The surface covered by the binder lay across the strands and adjoining loops of a protein annotated as dihydrodipicolinate reductase, from Rhodobacterales. The strands displayed tyrosines, tryptophans and small polar side chains, and a neighboring loop added a pair of prolines. A 69-residue minibinder met this surface with its second and third helices and the loop between them.

Target sequence, possibly one domain of the protein: MRQIALMIAVSCAVSPLWAAEWRVLSGEEVQAALEGRKLVYGNGAWQELRASGRTLYNAGQDSWGHWGVRDGKYCSTWPPSDLWACYVLESDGEALRFTGKSGDVTTGRYADE

Starting binder sequence: QLSPEEQLKLMNKEVDKALKNKDYSKKTIKKLMKMMKKYEEDGGEVQPNSGYHKFIRGLRELMKKHAQQ

All structures and outcomes were computed rather than measured, with each replacement judged by its predicted interface. Every step altered the working design, meaning the best binder found up to then.

The first step replaced S with P at position 50, in the binder's third helix, and the design ranked better. Serine had formed a backbone hydrogen bond to target Y57, whereas proline rested against target A59. Proline often suits the start of a helix and may have steadied this one. P50 entered the working design.

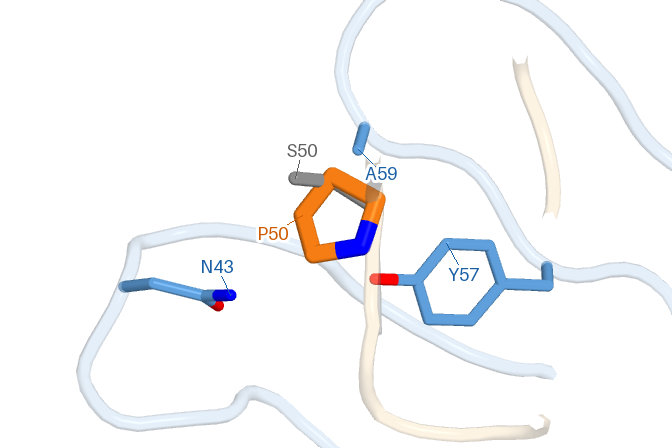
S to P at position 50 near target N43, Y57 and A59, with the old side chain gray, the new one orange and target residues blue. These views use one predicted model apiece and draw its polar contacts as dashes; the description keeps to bonds found in a majority of the models.

With H to F at position 53, in the same helix, the modelled interface improved greatly. Histidine had lain against target Y57, S63 and W78 and hydrogen-bonded to S63. Phenylalanine kept those neighbors without the bond, suggesting that this largely aromatic site preferred a nonpolar occupant. Binder Y52 gained a hydrogen bond to target S81 and binder I56 reached target P80, while the links from binder P48 to target Y57 and from binder P50 to target A59 disappeared. F53 was carried forward.

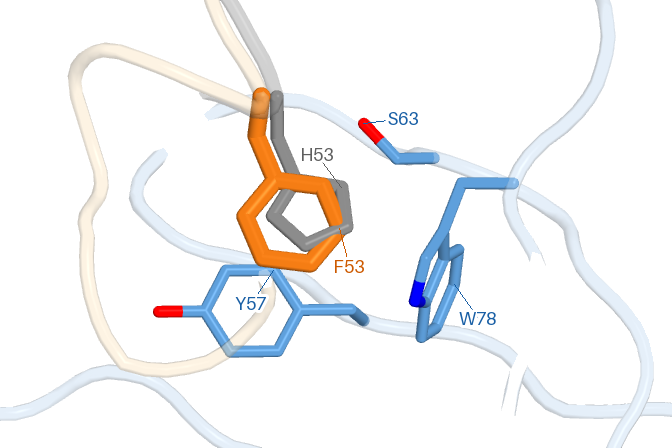
H to F at position 53, with target Y57, S63 and W78.

Replacing Q with G at position 47, in the binder's loop, made the design rank far worse. The glutamine had hydrogen-bonded to the target's own Q47, Y74 and S76 and nestled against its Y74, W78 and Y87. Glycine preserved only a backbone bond to target Y87, so the lost side-chain network was the likely cause. Glutamine stayed.

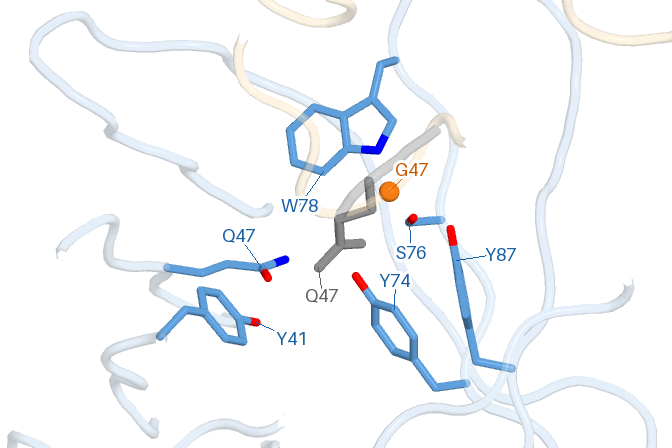
Q to G at position 47, with target Y41, Q47, Y74, S76, W78 and Y87.

F to M at position 53 left the ranking about level. Methionine still touched target Y57 and W78, though not S63. A flexible hydrophobic chain could apparently stand in for the ring, but with no clear gain the working design kept F53.

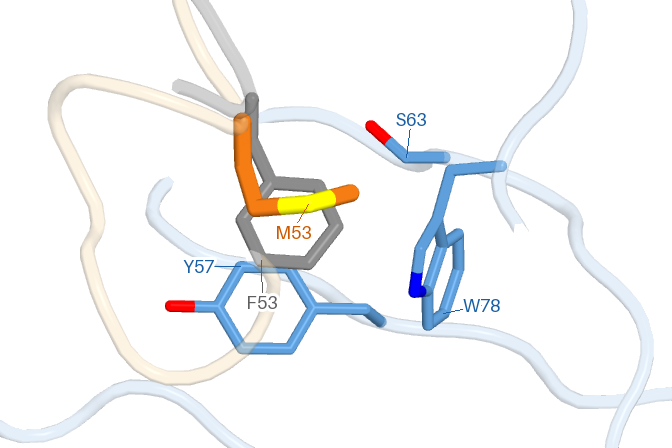
F to M at position 53, with target Y57, S63 and W78.

In the binder's loop, E to I at position 45 also performed comparably in silico. Glutamate had sat against target D104, bringing like charges together. Isoleucine maintained the contact without the charge, which suggested that the repulsion cost little. The replacement was not adopted.

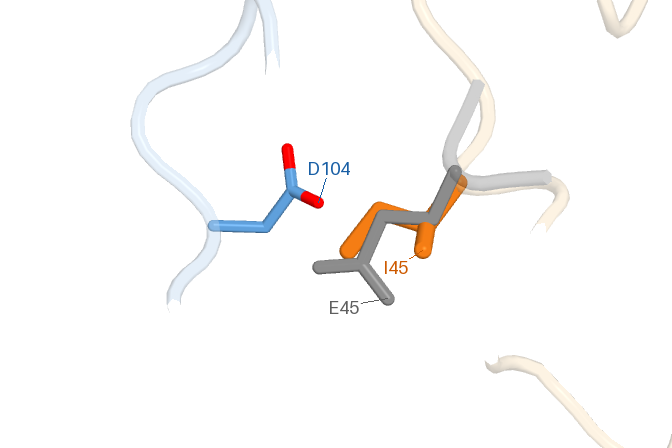
E to I at position 45, with target D104.

After E to Y at position 45, the modelled interface deteriorated sharply. Tyrosine remained beside target D104, reached target Y87 and hydrogen-bonded to target T106. Elsewhere, binder V46 left target A85 and binder Y52 lost its bond to target S81. Such losses also occurred in designs that held their rank, so the contacts did not explain the decline. E45 was retained.

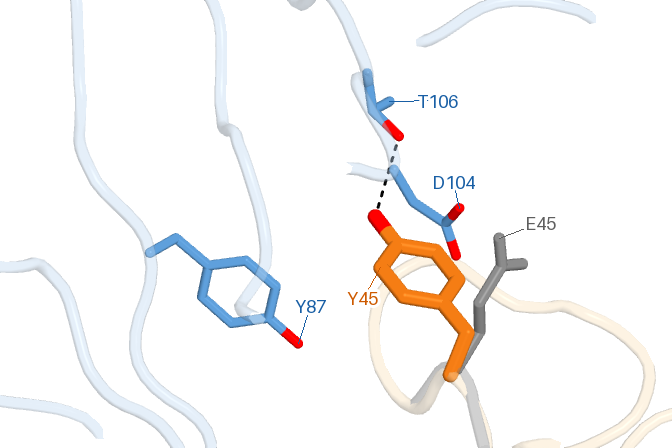
E to Y at position 45, with target Y87, D104 and T106.

The design with T in place of F at position 53 ranked far worse, and the binder could no longer be placed reliably on the target. Short, polar threonine was probably unable to fill the space among target Y57, S63 and W78. It was discarded.

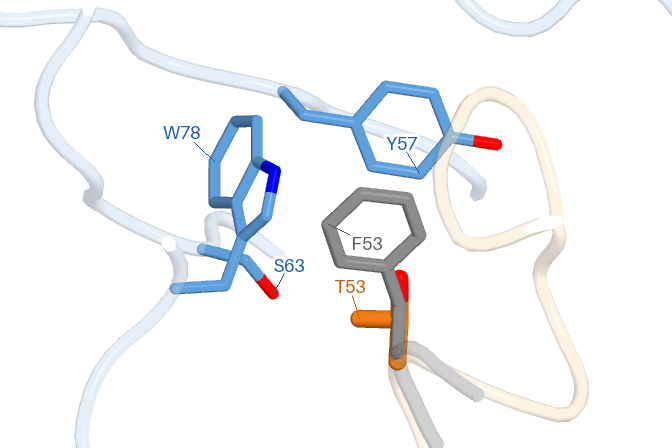
F to T at position 53, with target Y57, S63 and W78.

E to G at position 45 underperformed in silico and was set aside. Glycine only grazed target D104, against which glutamate had rested, and may have loosened the binder's loop. Taken together, the variants hinted that a medium-sized side chain mattered more here than charge.

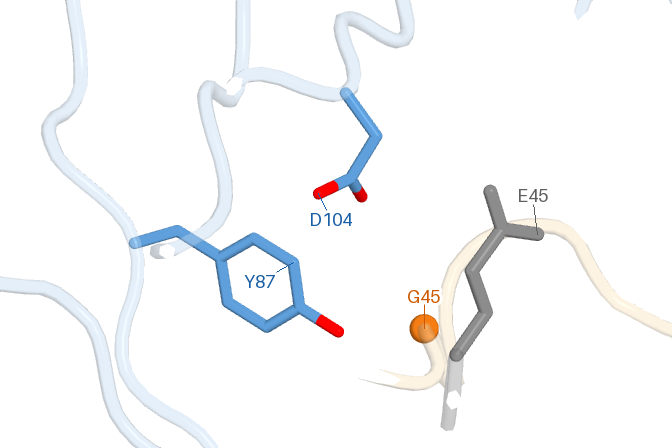
E to G at position 45, with target Y87 and D104.

In the binder's second helix, E to R at position 40 ranked much worse. Glutamate had hydrogen-bonded to target S81 and leaned on target L83. Arginine touched target L83 and A85 and bonded instead to the backbone of target W84. Binder M33 lost target P80, and binder R60 lost its bond to target W64. The longer, oppositely charged side chain may have unsettled both helices, and E40 remained.

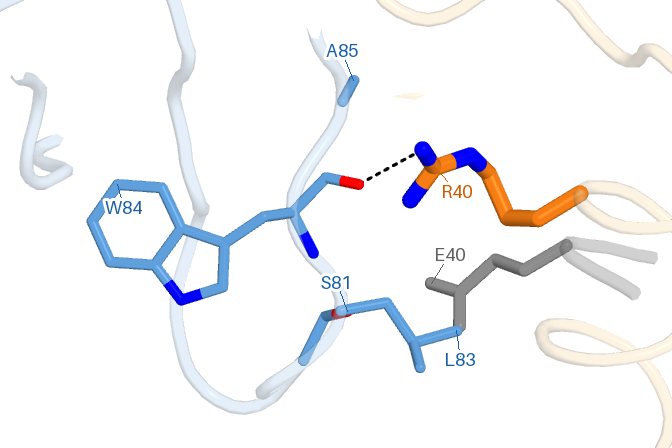
E to R at position 40, with target S81, L83, W84 and A85.

F to L at position 53 left the modelled interface about as good as before. Leucine met target Y57, S63 and W78 just as phenylalanine had, although binder Q47 slipped away from target Y87. Like methionine, it pointed to hydrophobic bulk as the main requirement. The working design was unchanged.

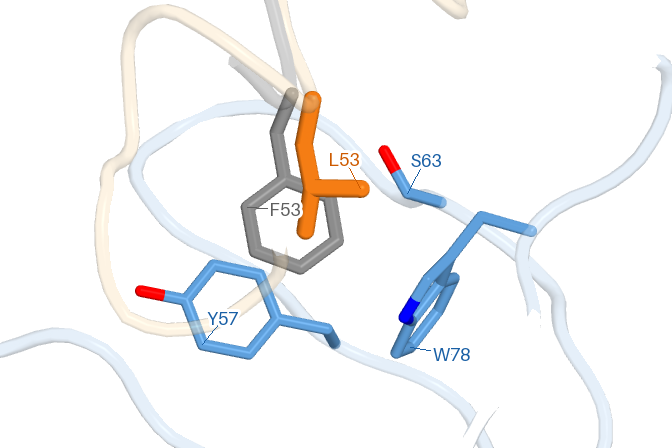
F to L at position 53, with target Y57, S63 and W78.

A step from F to Y at position 53 underperformed by a wide margin in silico. The ring still lay among target Y57, S63 and W78, but the added hydroxyl found no hydrogen-bond partner on the target. Crowding or burial of that polar group was a plausible cause, though the contacts alone did not establish it. Phenylalanine was kept.

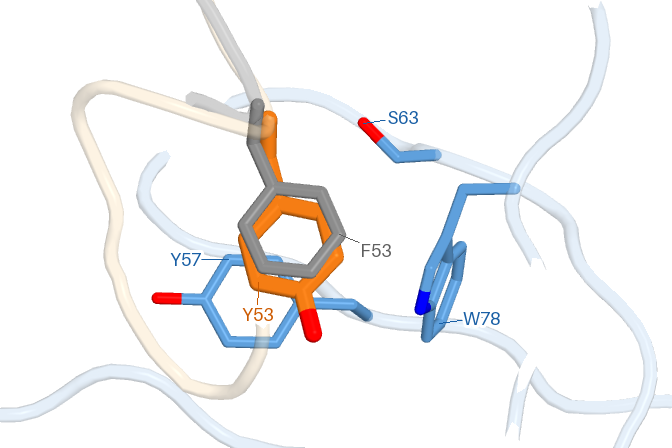
F to Y at position 53, with target Y57, S63 and W78.

With Q to S at position 47, the modelled interface deteriorated greatly. Serine held on to target W78 and the backbone bond to target Y87, but glutamine's bonds to target Q47, Y74 and S76 were gone. Polarity without sufficient reach was apparently not enough, and the replacement was dropped.

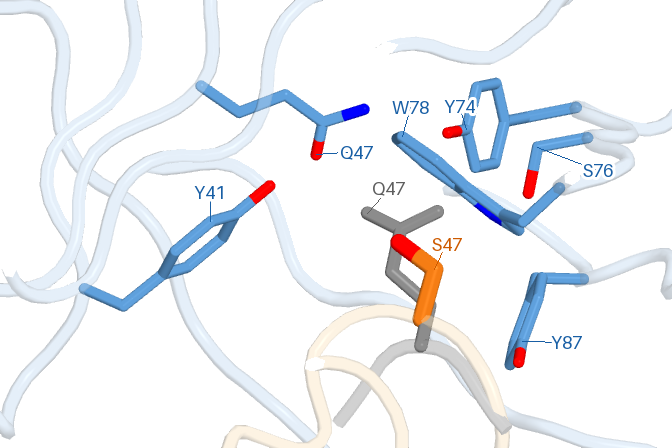
Q to S at position 47, with target Y41, Q47, Y74, S76, W78 and Y87.

Farther along the binder's third helix, R to H at position 60 ranked worse. Arginine had hydrogen-bonded to the backbone of target W64 and P79, whereas histidine made no lasting contact, probably because it was too short. New links from binder P48 to target N43 and Y57 did not compensate, so R60 stayed.

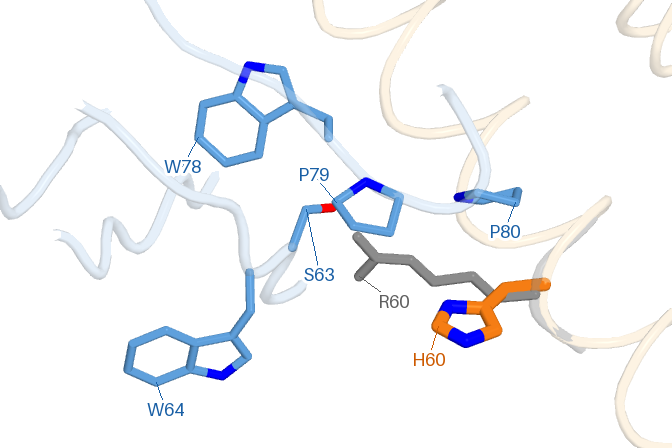
R to H at position 60, with target S63, W64, W78, P79 and P80.

Y to L at position 52, also in that helix, ranked far worse. Tyrosine had lain against target W78 and hydrogen-bonded to target S81. Leucine engaged neither consistently, the binder shifted on the target, and binder I56 lost target P80. The aromatic ring seemed to help seat the helix, and it was retained.

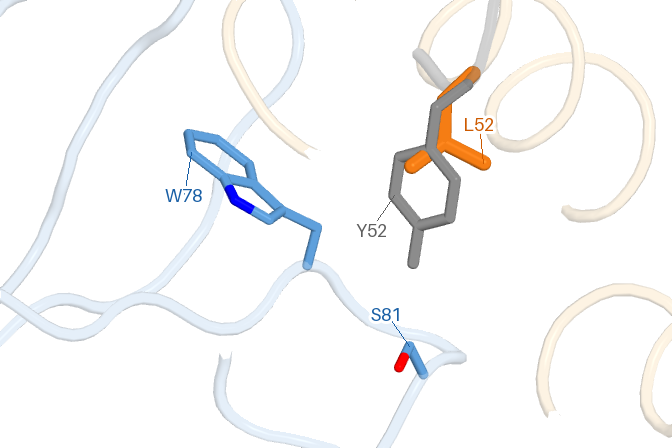
Y to L at position 52, with target W78 and S81.

Replacing F with K at position 53 caused severe underperformance in silico and left the binder's placement uncertain. Lysine would have brought a charge among target Y57, S63 and W78, with no acidic partner in that group. This fitted the site's apparent preference for nonpolar side chains, and F53 stayed.

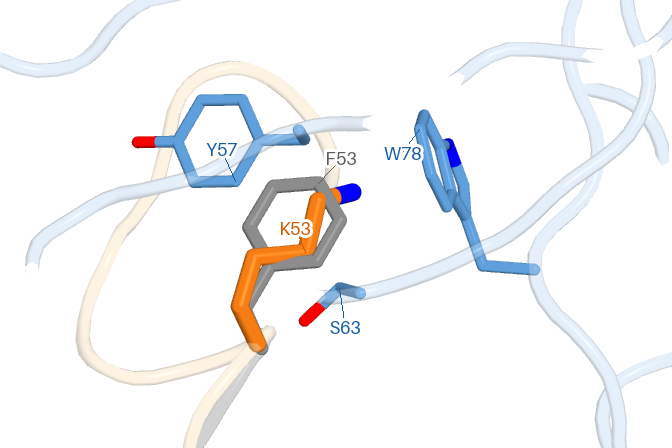
F to K at position 53, with target Y57, S63 and W78.

Back in the binder's loop, V to L at position 46 made little difference to the ranking. Valine had rested on target A85, while leucine only brushed target L83, A85 and Y87. Close packing here appeared dispensable, and the working design kept valine.

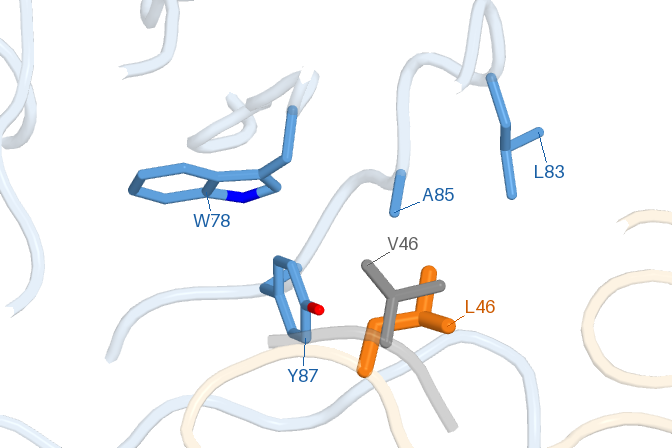
V to L at position 46, with target W78, L83, A85 and Y87.

P to F at position 48, in the same loop, outperformed the working design in silico. Proline had touched only target Y87. Phenylalanine spread across target Y41, Y87, F98 and T106, probably filling an aromatic patch that proline had left partly uncovered. Binder E45 moved to hydrogen-bond with target Y87. The gain came despite the loss of the links from binder Y52 to target S81 and from binder I56 to target P80, and F48 was adopted.

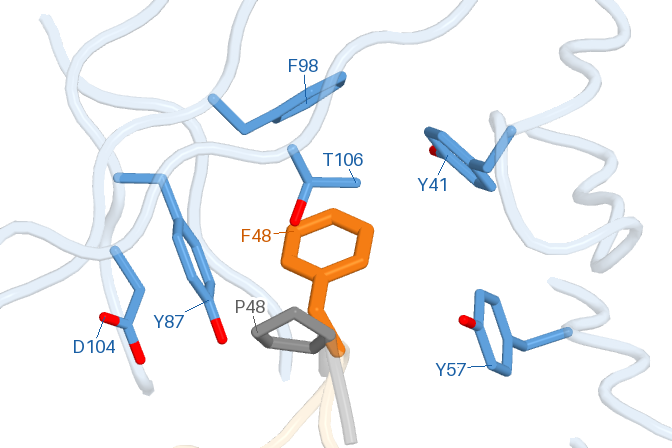
P to F at position 48, with target Y41, Y57, Y87, F98, D104 and T106.

The best design overall thus combined S to P at position 50, H to F at position 53 and P to F at position 48. It ranked far better than the starting binder, and its interface was predicted with confidence.

Final binder sequence: QLSPEEQLKLMNKEVDKALKNKDYSKKTIKKLMKMMKKYEEDGGEVQFNPGYFKFIRGLRELMKKHAQQ

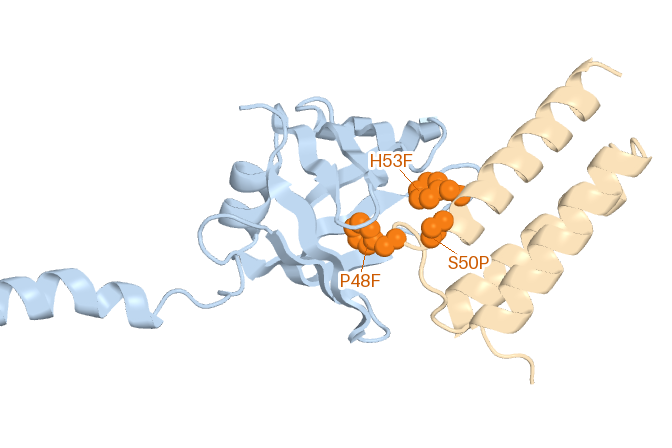
The final complex, with the target pale blue, the binder pale orange and the side chains that differ from the start as orange spheres.

The predictions favored a binder that covered the target's aromatic patches with hydrophobic side chains. Position 53, against target Y57 and W78, suited F, M or L, while H, Y, T and K ranked much lower. Position 48 preferred phenylalanine to proline beside target Y41, Y87 and F98. Tyrosine at position 52 was favored against target W78, as was proline at position 50.

Polar contacts were favored where the side chain had the right reach: binder Q47 to target Q47, Y74 and S76, binder R60 to the backbone of target W64 and P79, and binder E40 to target S81. Binder M33, L59 and M63 surrounded target P80, but their importance went untested. Position 45 accepted E or I, and position 46 accepted V or L. The predictions argued against shortening residue 47 or 60, and against arginine at position 40, leucine at position 52, and glycine or tyrosine at position 45.